# Nanobody mutants against a Bacteroidota G:T/U-mismatch repair DNA glycosylase

Target glycosylase: MNSIHPYIPFIPAGATRLIIGTIPPARFCNQSSKKLYDTDVDFYYGSKDNAFWGLIGEVFCEHLERSNTTKAIEKRKSLLAAHGIGITDIISECSRENQSASDDKLDVISRKDLSILLIEHPSITTLIYTSEFVKIEVNKHFKSFHHIDKENKKKQSLKIDGKMYQVRILYSPSPSGLRNLGVDGLNKRLNQYKDFLFAD

Starting nanobody (numbered sequentially, not by an antibody scheme): QVQLQESGGGLVQAGGSLRLSCAASGSTSSIVFTGWYRQAPGKEREQVAGILSFGFTFYADSVKGRFTISRDNDTVYLQMNSLKPEDTAVYYCAAFARVSPGSFNLYEYWGQGTQVTVSS

The two are predicted to dock like this:
Amino acid sequence: MNSIHPYIPFIPAGATRLIIGTIPPARFCNQSSKKLYDTDVDFYYGSKDNAFWGLIGEVFCEHLERSNTTKAIEKRKSLLAAHGIGITDIISECSRENQSASDDKLDVISRKDLSILLIEHPSITTLIYTSEFVKIEVNKHFKSFHHIDKENKKKQSLKIDGKMYQVRILYSPSPSGLRNLGVDGLNKRLNQYKDFLFAD
Amino acid sequence: QVQLQESGGGLVQAGGSLRLSCAASGSTSSIVFTGWYRQAPGKEREQVAGILSFGFTFYADSVKGRFTISRDNDTVYLQMNSLKPEDTAVYYCAAFARVSPGSFNLYEYWGQGTQVTVSS
């Protein structure tokens, strides 16, 4: 069955940074039979199995409770708004092989219109991808090429409709990205997230 | 400052179970990550399992499905099931805590270790 993205973008007024992910797990995308766990949050990266909001909470020194409540959603929105950060995904509709959660098992059917979103929010100058897969799908969407910084491959730039955007690629918050980490691996991720998410 | 006290090690036959405990005291609210590590004679110390401050857990491939890490307040547990002779090692609890609010510099605290011996 096809997964249809369940959320509209959340872009606070005056946002300067935009987080771009892929699409929530299948259980978030079936509106007629959506079944979320008590520790899921019905919002971007709300899966109980994804470390994204835990890492964000550590970066901003906020406790972000994992609960299927409106309060948990509003706390995440308030945090983003307080820091001038918007959030969206690149995929609007996809199909999934064997109900896999892996990004490489997705067949992308359609993408969200990032051009219109960026025109509507001209204060955005930095795009923050949650994985390399996001970059691949952005390249396909715009049929364009990122320019990679020679000193840090996680820092790039992209021209969209005549405007240059800074691009920052996060280390993935997925369980596989955290597996077998020592303290150094955790610190590396937290330091990158702090560097990329704070406005200069 | 964080102090760690490990318990629950011992001798057990293959196929058996043990539950390790790591009780933390002191400035425990600053802990970002707690892990269990093990070192067998003549081998490098390896990470066995870990739990982040927000409850996310991860495991080494060699113990996945057999070991479960959990936390209750300031105590972190490692439930070890289906033990094998290869699991014989000294098991260490380690906690990593923020130096100050908002800092990503971490203090590193280690327990003294508890011996786990699995006989065939």
């Amino acid at each position: 069955m096809n997964s249809i993205h369940p959320y509209i973008p959340f872009i606070p007024a005056g946002a300067t940074r935009l987080i771009i992910g892929t699409i929530p797990p299948a259980r978030f995308c079936n509106q007629s039979s959506k079944k979320l766990y008590d520790t899921d949050v019905d919002f971007y990266y709300g899966s109980k199995d994804n470390a994204f909001w835990g890492l964000i909470g550590e970066v901003f020194c906020e406790h972000l409770e994992r609960s299927n409540t409106t309060k948990a959603i509003e706390k995440r929105k308030s945090l983003l708004a307080a820091h001038g950060i918007g959030i969206t995904d690149i995929i609007s509709e996809c199909s999934r092989e064997n109900q896999s959660a892996s990004d490489d098992k997705l067949d992308v059917i359609s993408r969200k219109d990032l051009s219109i979103l960026l025109i509507e929010h001209p204060s955005i100058t930095t795009l923050i991808y949650t994985s390399e897969f996001v970059k691949i799908e952005v390249n396909k969407h715009f049929k364009s090429f990122h320019h990679i910084d020679k000193e840090n491959k996680k820092k790039q730039s992209l021209k969209i409709d005549g405007k240059m955007y800074q691009v920052r690629i996060l280390y993935s918050p997925s369980p596989s990205g955290l597996r077998n980490l020592g303290v150094d691996g955790l610190n590396k991720r937290l330091n990158q997230y702090k560097d990329f998410l704070f406005a200069d | 400052q964080v102090q760690l006290q490990e318990s629950g090690g011992g001798l057990v036959q293959a196929g058996g179970s043990l539950r390790l405990s790591c009780a933390a005291s002191g400035s425990t609210s600053s802990i970002v990550f707690t892990g269990w590590y093990r070192q067998a004679p003549g081998k490098e110390r390896e990470q066995v399992a870990g739990i982040l401050s927000f409850g996310f857990t991860f495991y080494a491939d060699s113990v996945k499905g057999r070991f479960t890490i959990s936390r209750d307040n300031d105590t972190v547990y490692l439930q070890m099931n289906s033990l094998k002779p290869e699991d014989t090692a000294v098991y260490y609890c380690a906690a990593f805590a923020r130096v100050s609010p908002g800092s990503f510099n971490l203090y590193e605290y280690w327990g003294q270790g508890t011996q786990v011996t699995v006989s065939s």

All structures and effects reported here came from predictions of the interface, and none was measured.

## The CDR loops near target E58 and K194

The first mutation, S53Y, replaced a CDR2 serine that hydrogen-bonded to target E58. The prediction placed it below the baseline, which was the starting design. The mutant could not be positioned reliably, but a tyrosine would probably hold its hydroxyl too far out to reproduce the serine's bond.

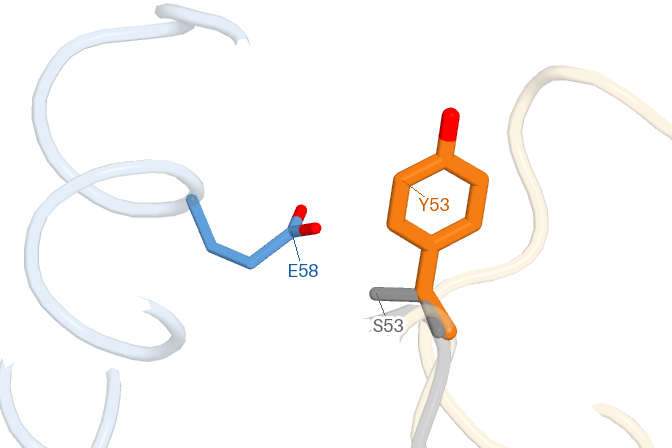
S53Y beside target E58, with the old side chain gray, the new one orange and target residues blue. Only one of the repeated predictions is pictured each time, with dashes for its possible hydrogen bonds; the text follows the consensus of the predictions, so the two can differ.

V32A shortened a CDR1 valine that only grazed target E58 and L186. Recognition of the target was predicted to continue essentially unaltered, and the valine was retained. The mutant's placement was uncertain, though the result suggested that these light contacts contributed little.

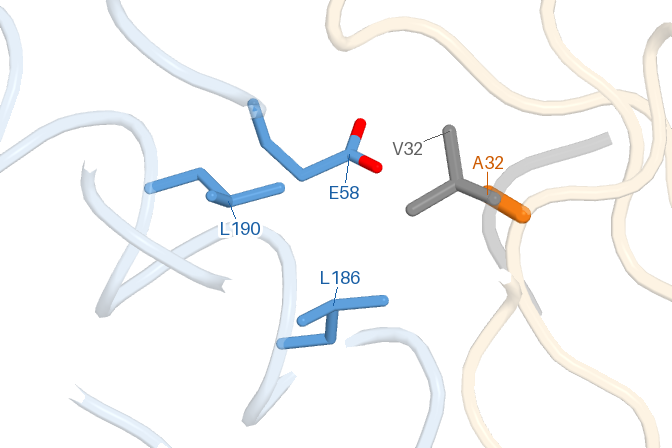
V32A with target E58, L186 and L190.

G102S added a side chain to a CDR3 glycine at the fringe of target C61 and K194. With it, modelled binding came out about equal to the baseline. The backbone of S102 hydrogen-bonded to target K194, and binder R98 gained a bond to the backbone of target E58. These extra bonds brought no clear benefit, and the mutation was not kept.

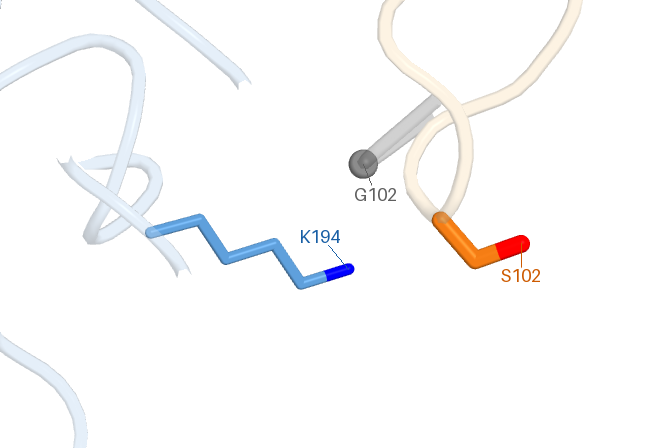
G102S near target K194, with the old binder laid onto the new pose.

V32H returned to the valine lying lightly against target E58 and L186. Its computed effect on binding was a reduction. No dependable pose emerged. Since alanine had been tolerated, the position may have had little room for a larger, polar ring.

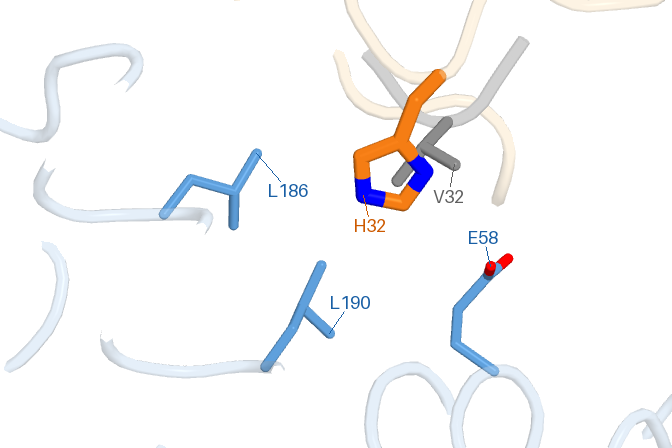
V32H with target E58, L186 and L190.

## CDR2 and its CDR3 neighbours

L52P replaced a CDR2 leucine that rested on target L186. The substitution was neutral with respect to predicted affinity and was not adopted. The proline made no lasting contact, but binder F54 reached target L186, binder F58 met target R179, and binder F96 met target G182. These neighbours may have made up for the leucine.

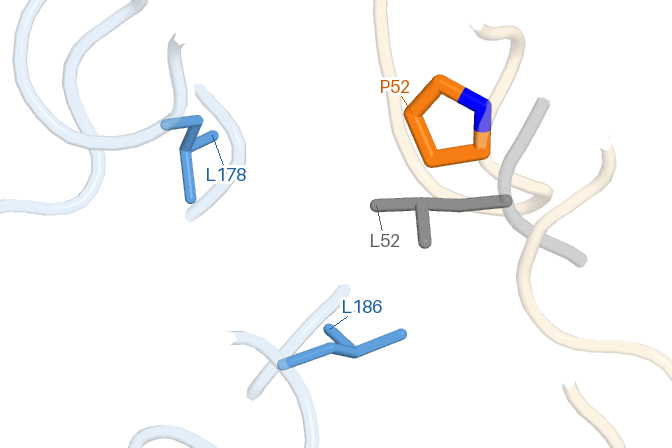
L52P with target L178 and L186.

The next mutant combined F54W in CDR2 with G102S and L106S in CDR3. F54 had lain against target A51, G54 and E58, with a backbone hydrogen bond to R66. G102 had skirted target C61 and K194, and L106 had contacted target N187. In the prediction, this form performed on a par with the baseline, which stayed in place. Its pose was unresolved, so individually harmless mutations could not be told from offsetting ones.

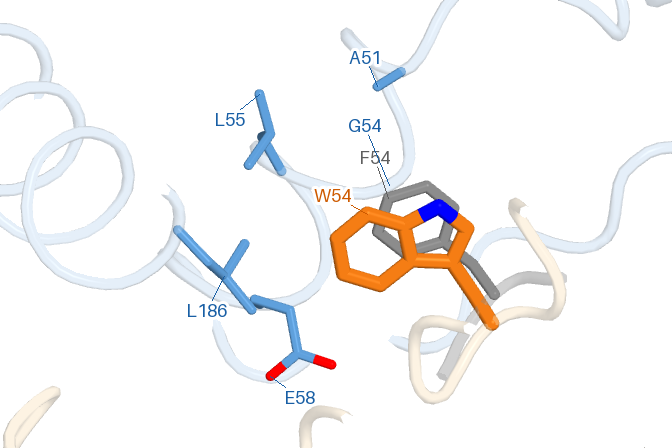
F54W with target A51, G54, L55, E58 and L186.

F56R and F58Y in CDR2 were then made together with R98Y in CDR3. F56 had covered target D49, A51, P175 and L178, F58 had brushed target L178, N180 and L181, and R98 had formed a salt bridge with target E58. The calculation ranked the mutant below the baseline and gave no trustworthy pose. Losing the salt bridge or putting a charge on a largely nonpolar patch could each have been costly, but no single mutation could be blamed.

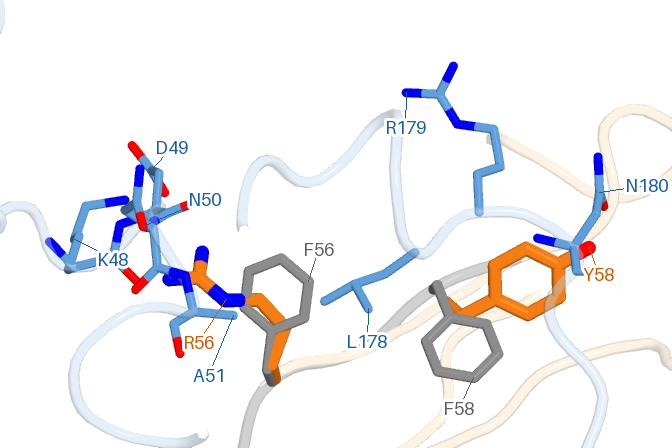
F56R and F58Y, laid onto the earlier design's pose, with target K48, D49, N50, A51, L178, R179 and N180.

F56L changed only the phenylalanine spanning target D49, A51, P175 and L178. Recognition was predicted to improve greatly, and this mutant became the baseline. The leucine kept target D49 and A51, while binder F58 took over target P175 and also reached R179. The hydrogen bond from framework Q47 moved from the backbone of target L181 to that of N180. A smaller hydrophobic side chain at 56 apparently let the neighbouring residues settle closer.

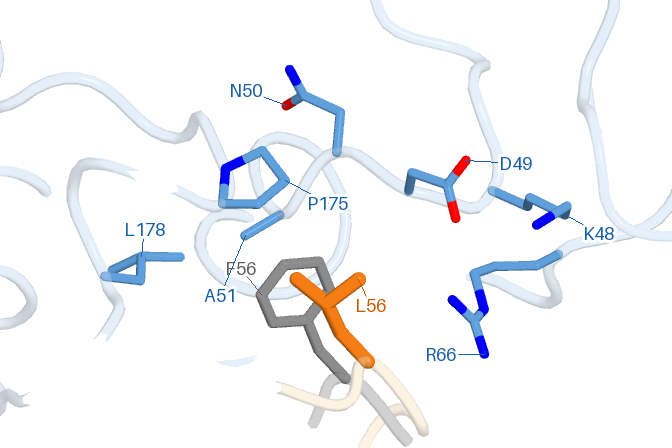
F56L with target K48, D49, N50, A51, R66, P175 and L178.

F54L made the same exchange two residues earlier, where the ring lay over target A51 and G54 and the backbone bonded to target R66. With it, computed binding came out far weaker than for the baseline. The leucine sat against target G57 and E58 instead, the R66 bond passed to binder G55, and binder F58 lost target P175 and R179. Alanine and glycine leave a shallow surface on a helix, which a flat ring probably covered better than a branched chain.

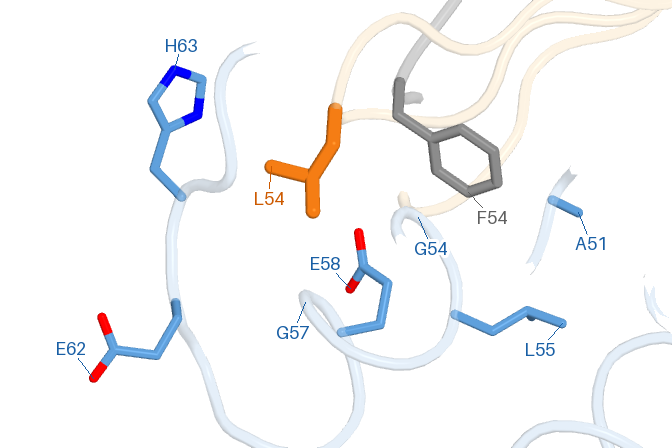
F54L with target A51, G54, L55, G57, E58, E62 and H63.

## CDR3 along the target helix from V183 to K194

F96S replaced a CDR3 phenylalanine seated on target G182 and V183. The predicted effect, judged against the baseline, was a large reduction in binding. The serine hardly reached V183, and the nanobody shifted. Binder Q47 lost its bond to target N180, and binder F58 left target P175 and L178. The ring seemed to be a hydrophobic anchor that held distant contacts in register.

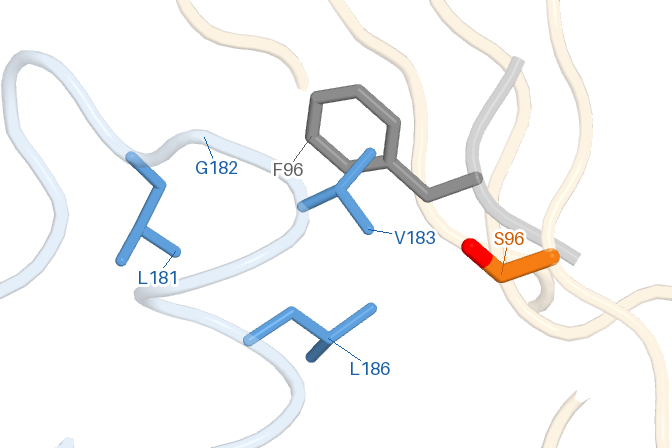
F96S with target L181, G182, V183 and L186.

F104N altered a CDR3 phenylalanine that touched target E58, V59 and K194 and bonded through its backbone to N191. The substitution enhanced predicted affinity and was carried forward with F56L. The asparagine rested only against target L190, so the contacts did not explain the gain. A small polar residue may simply have suited the charged surroundings better.

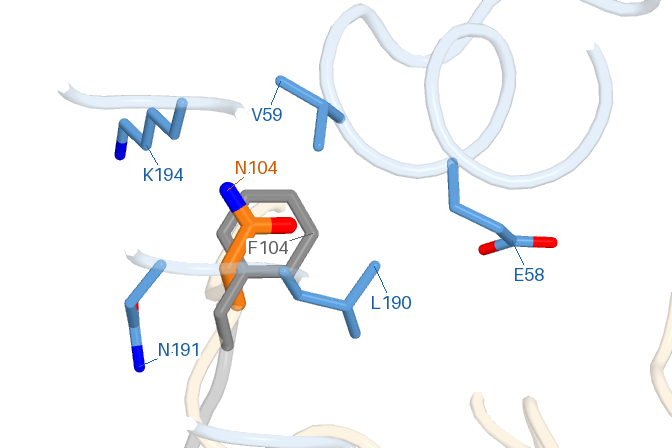
F104N with target E58, V59, L190, N191 and K194.

## CDR2 and CDR3 across the site

F54K put a positive charge in place of the CDR2 ring, which in this baseline contacted target A51, G54, L55 and E58 and kept its backbone bond to R66. Against the target, this form performed far worse than the baseline in the model. The lysine moved to target G57 and E58, with a backbone hydrogen bond to E58 but no salt bridge. Like leucine, it left A51 and G54, again suggesting a need for an aromatic face.

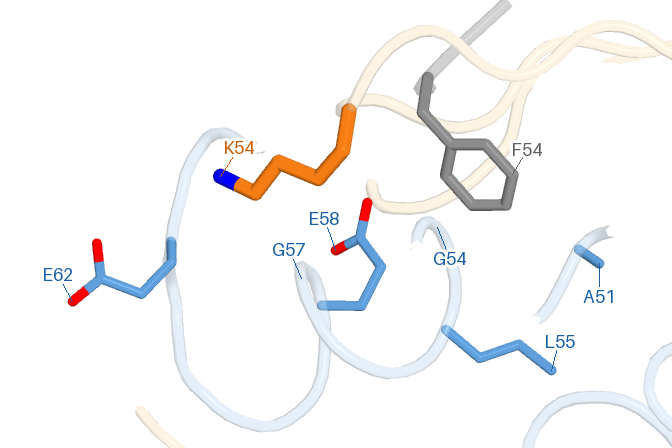
F54K with target A51, G54, L55, G57, E58 and E62.

L52F and F58L in CDR2 were combined with Y107R in CDR3. L52 had rested on target L186, F58 had lain along target L178 and R179, and Y107 had made only glancing contact with target V183. The prediction put this mutant above the baseline, and all three mutations were kept. F52 bridged target L178 and L186, L58 touched target P175, L178 and R179, and R107 stayed marginal. The gain came despite binder F54 losing target L55 and binder D61 losing a salt bridge with target R179. Moving the ring from 58 to 52 may have filled the hydrophobic patch better, although none of the three was tested alone.

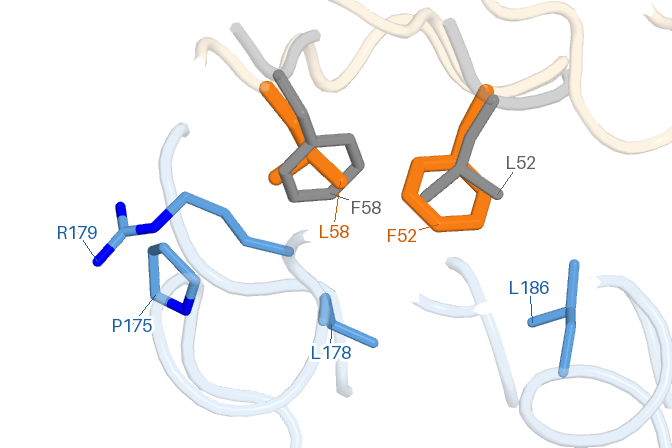
F58L and L52F with target P175, L178, R179 and L186.

G55F placed a ring on a CDR2 glycine whose backbone hydrogen-bonded to target R66. Recognition was expected to remain much as it was, and the glycine stayed. The phenylalanine lost that bond and only skimmed R66, so the position appeared to accept bulk without profiting from it.

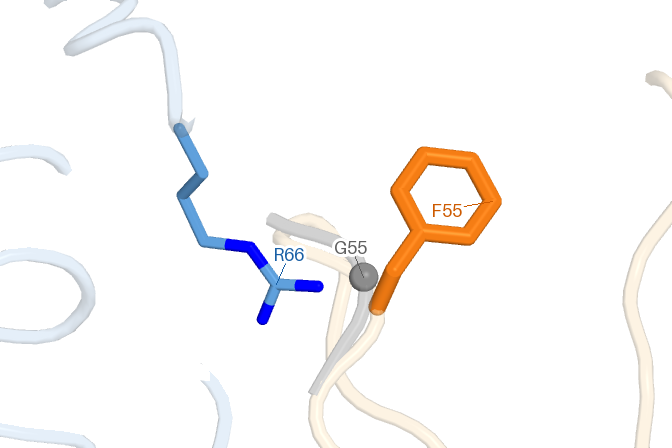
G55F beside target R66.

Another mutant joined F54K in CDR2 to F96L and R107T in CDR3. F54 had covered target A51, G54 and E58 and bonded to R66, F96 had sat on target G182 and V183, and R107 had been at the edge of V183. With these mutations, predicted binding came out far weaker than for the baseline, and no convincing pose was found. F54K had been very damaging alone and might have sufficed here, leaving the effects of the other two unknown.

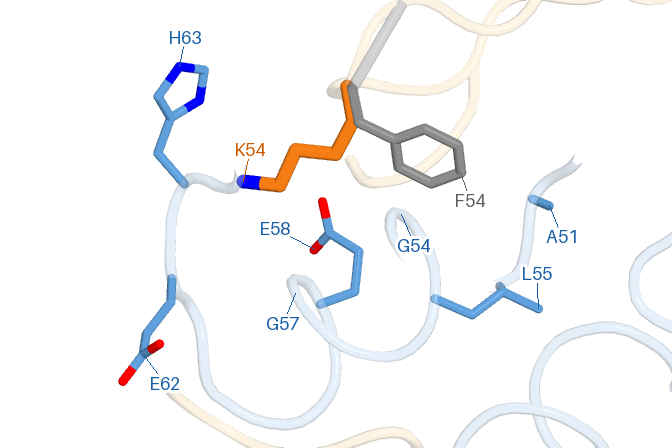
F54K, laid onto the earlier design's pose, with target A51, G54, L55, G57, E58, E62 and H63.

L106V trimmed a CDR3 leucine that lay along target L186, N187 and L190 and bonded through its backbone to N187. The computed effect on binding was neutral, and the leucine was retained. The valine preserved the bond and contacted target V183 and L186. Binder F33 and Y37 gained contacts with target L181, while binder L58 lost target P175, an exchange that seemed to balance out.

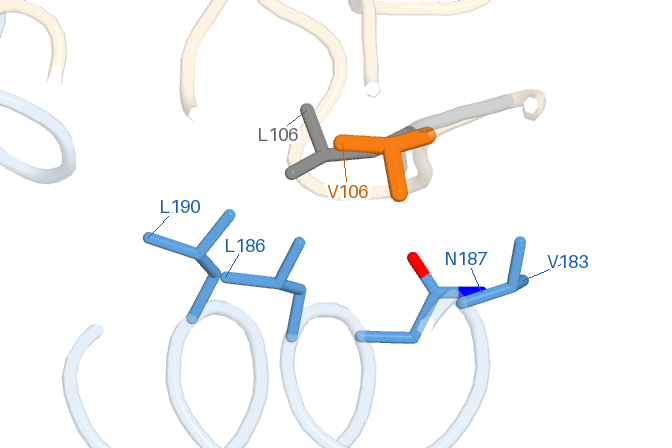
L106V with target V183, L186, N187 and L190.

## The assembled interface

The best design carried L52F, F56L, F58L, F104N and Y107R. It was predicted to bind far better than the starting nanobody, with a confidently modelled interface.

Its sequence: QVQLQESGGGLVQAGGSLRLSCAASGSTSSIVFTGWYRQAPGKEREQVAGIFSFGLTLYADSVKGRFTISRDNDTVYLQMNSLKPEDTAVYYCAAFARVSPGSNNLREYWGQGTQVTVSS

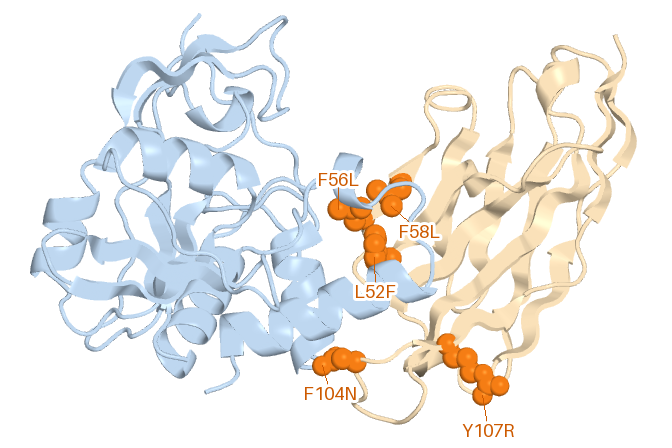
The final complex, with the target pale blue, the binder pale orange and side chains that differ from the start as orange spheres.

The predictions favored two aromatic anchors on the binder: F54 over target A51 and G54, and F96 over target G182 and V183. Between them they favored hydrophobic cover, with leucine in place of phenylalanine at binder 56 against target D49 and A51. Binder F52 and L58, supported only as part of a combination, covered target P175, L178, R179 and L186.

Target E58 was the main polar partner, taking a hydrogen bond from binder S53 and a salt bridge from binder R98. Along the target helix bearing N187, leucine or valine served at binder 106, and asparagine was preferred to phenylalanine at binder 104. The predictions argued against leucine or lysine at binder 54, serine at 96, tyrosine at 53 and histidine at 32, and gave no reason to enlarge the binder's glycines at 55 and 102.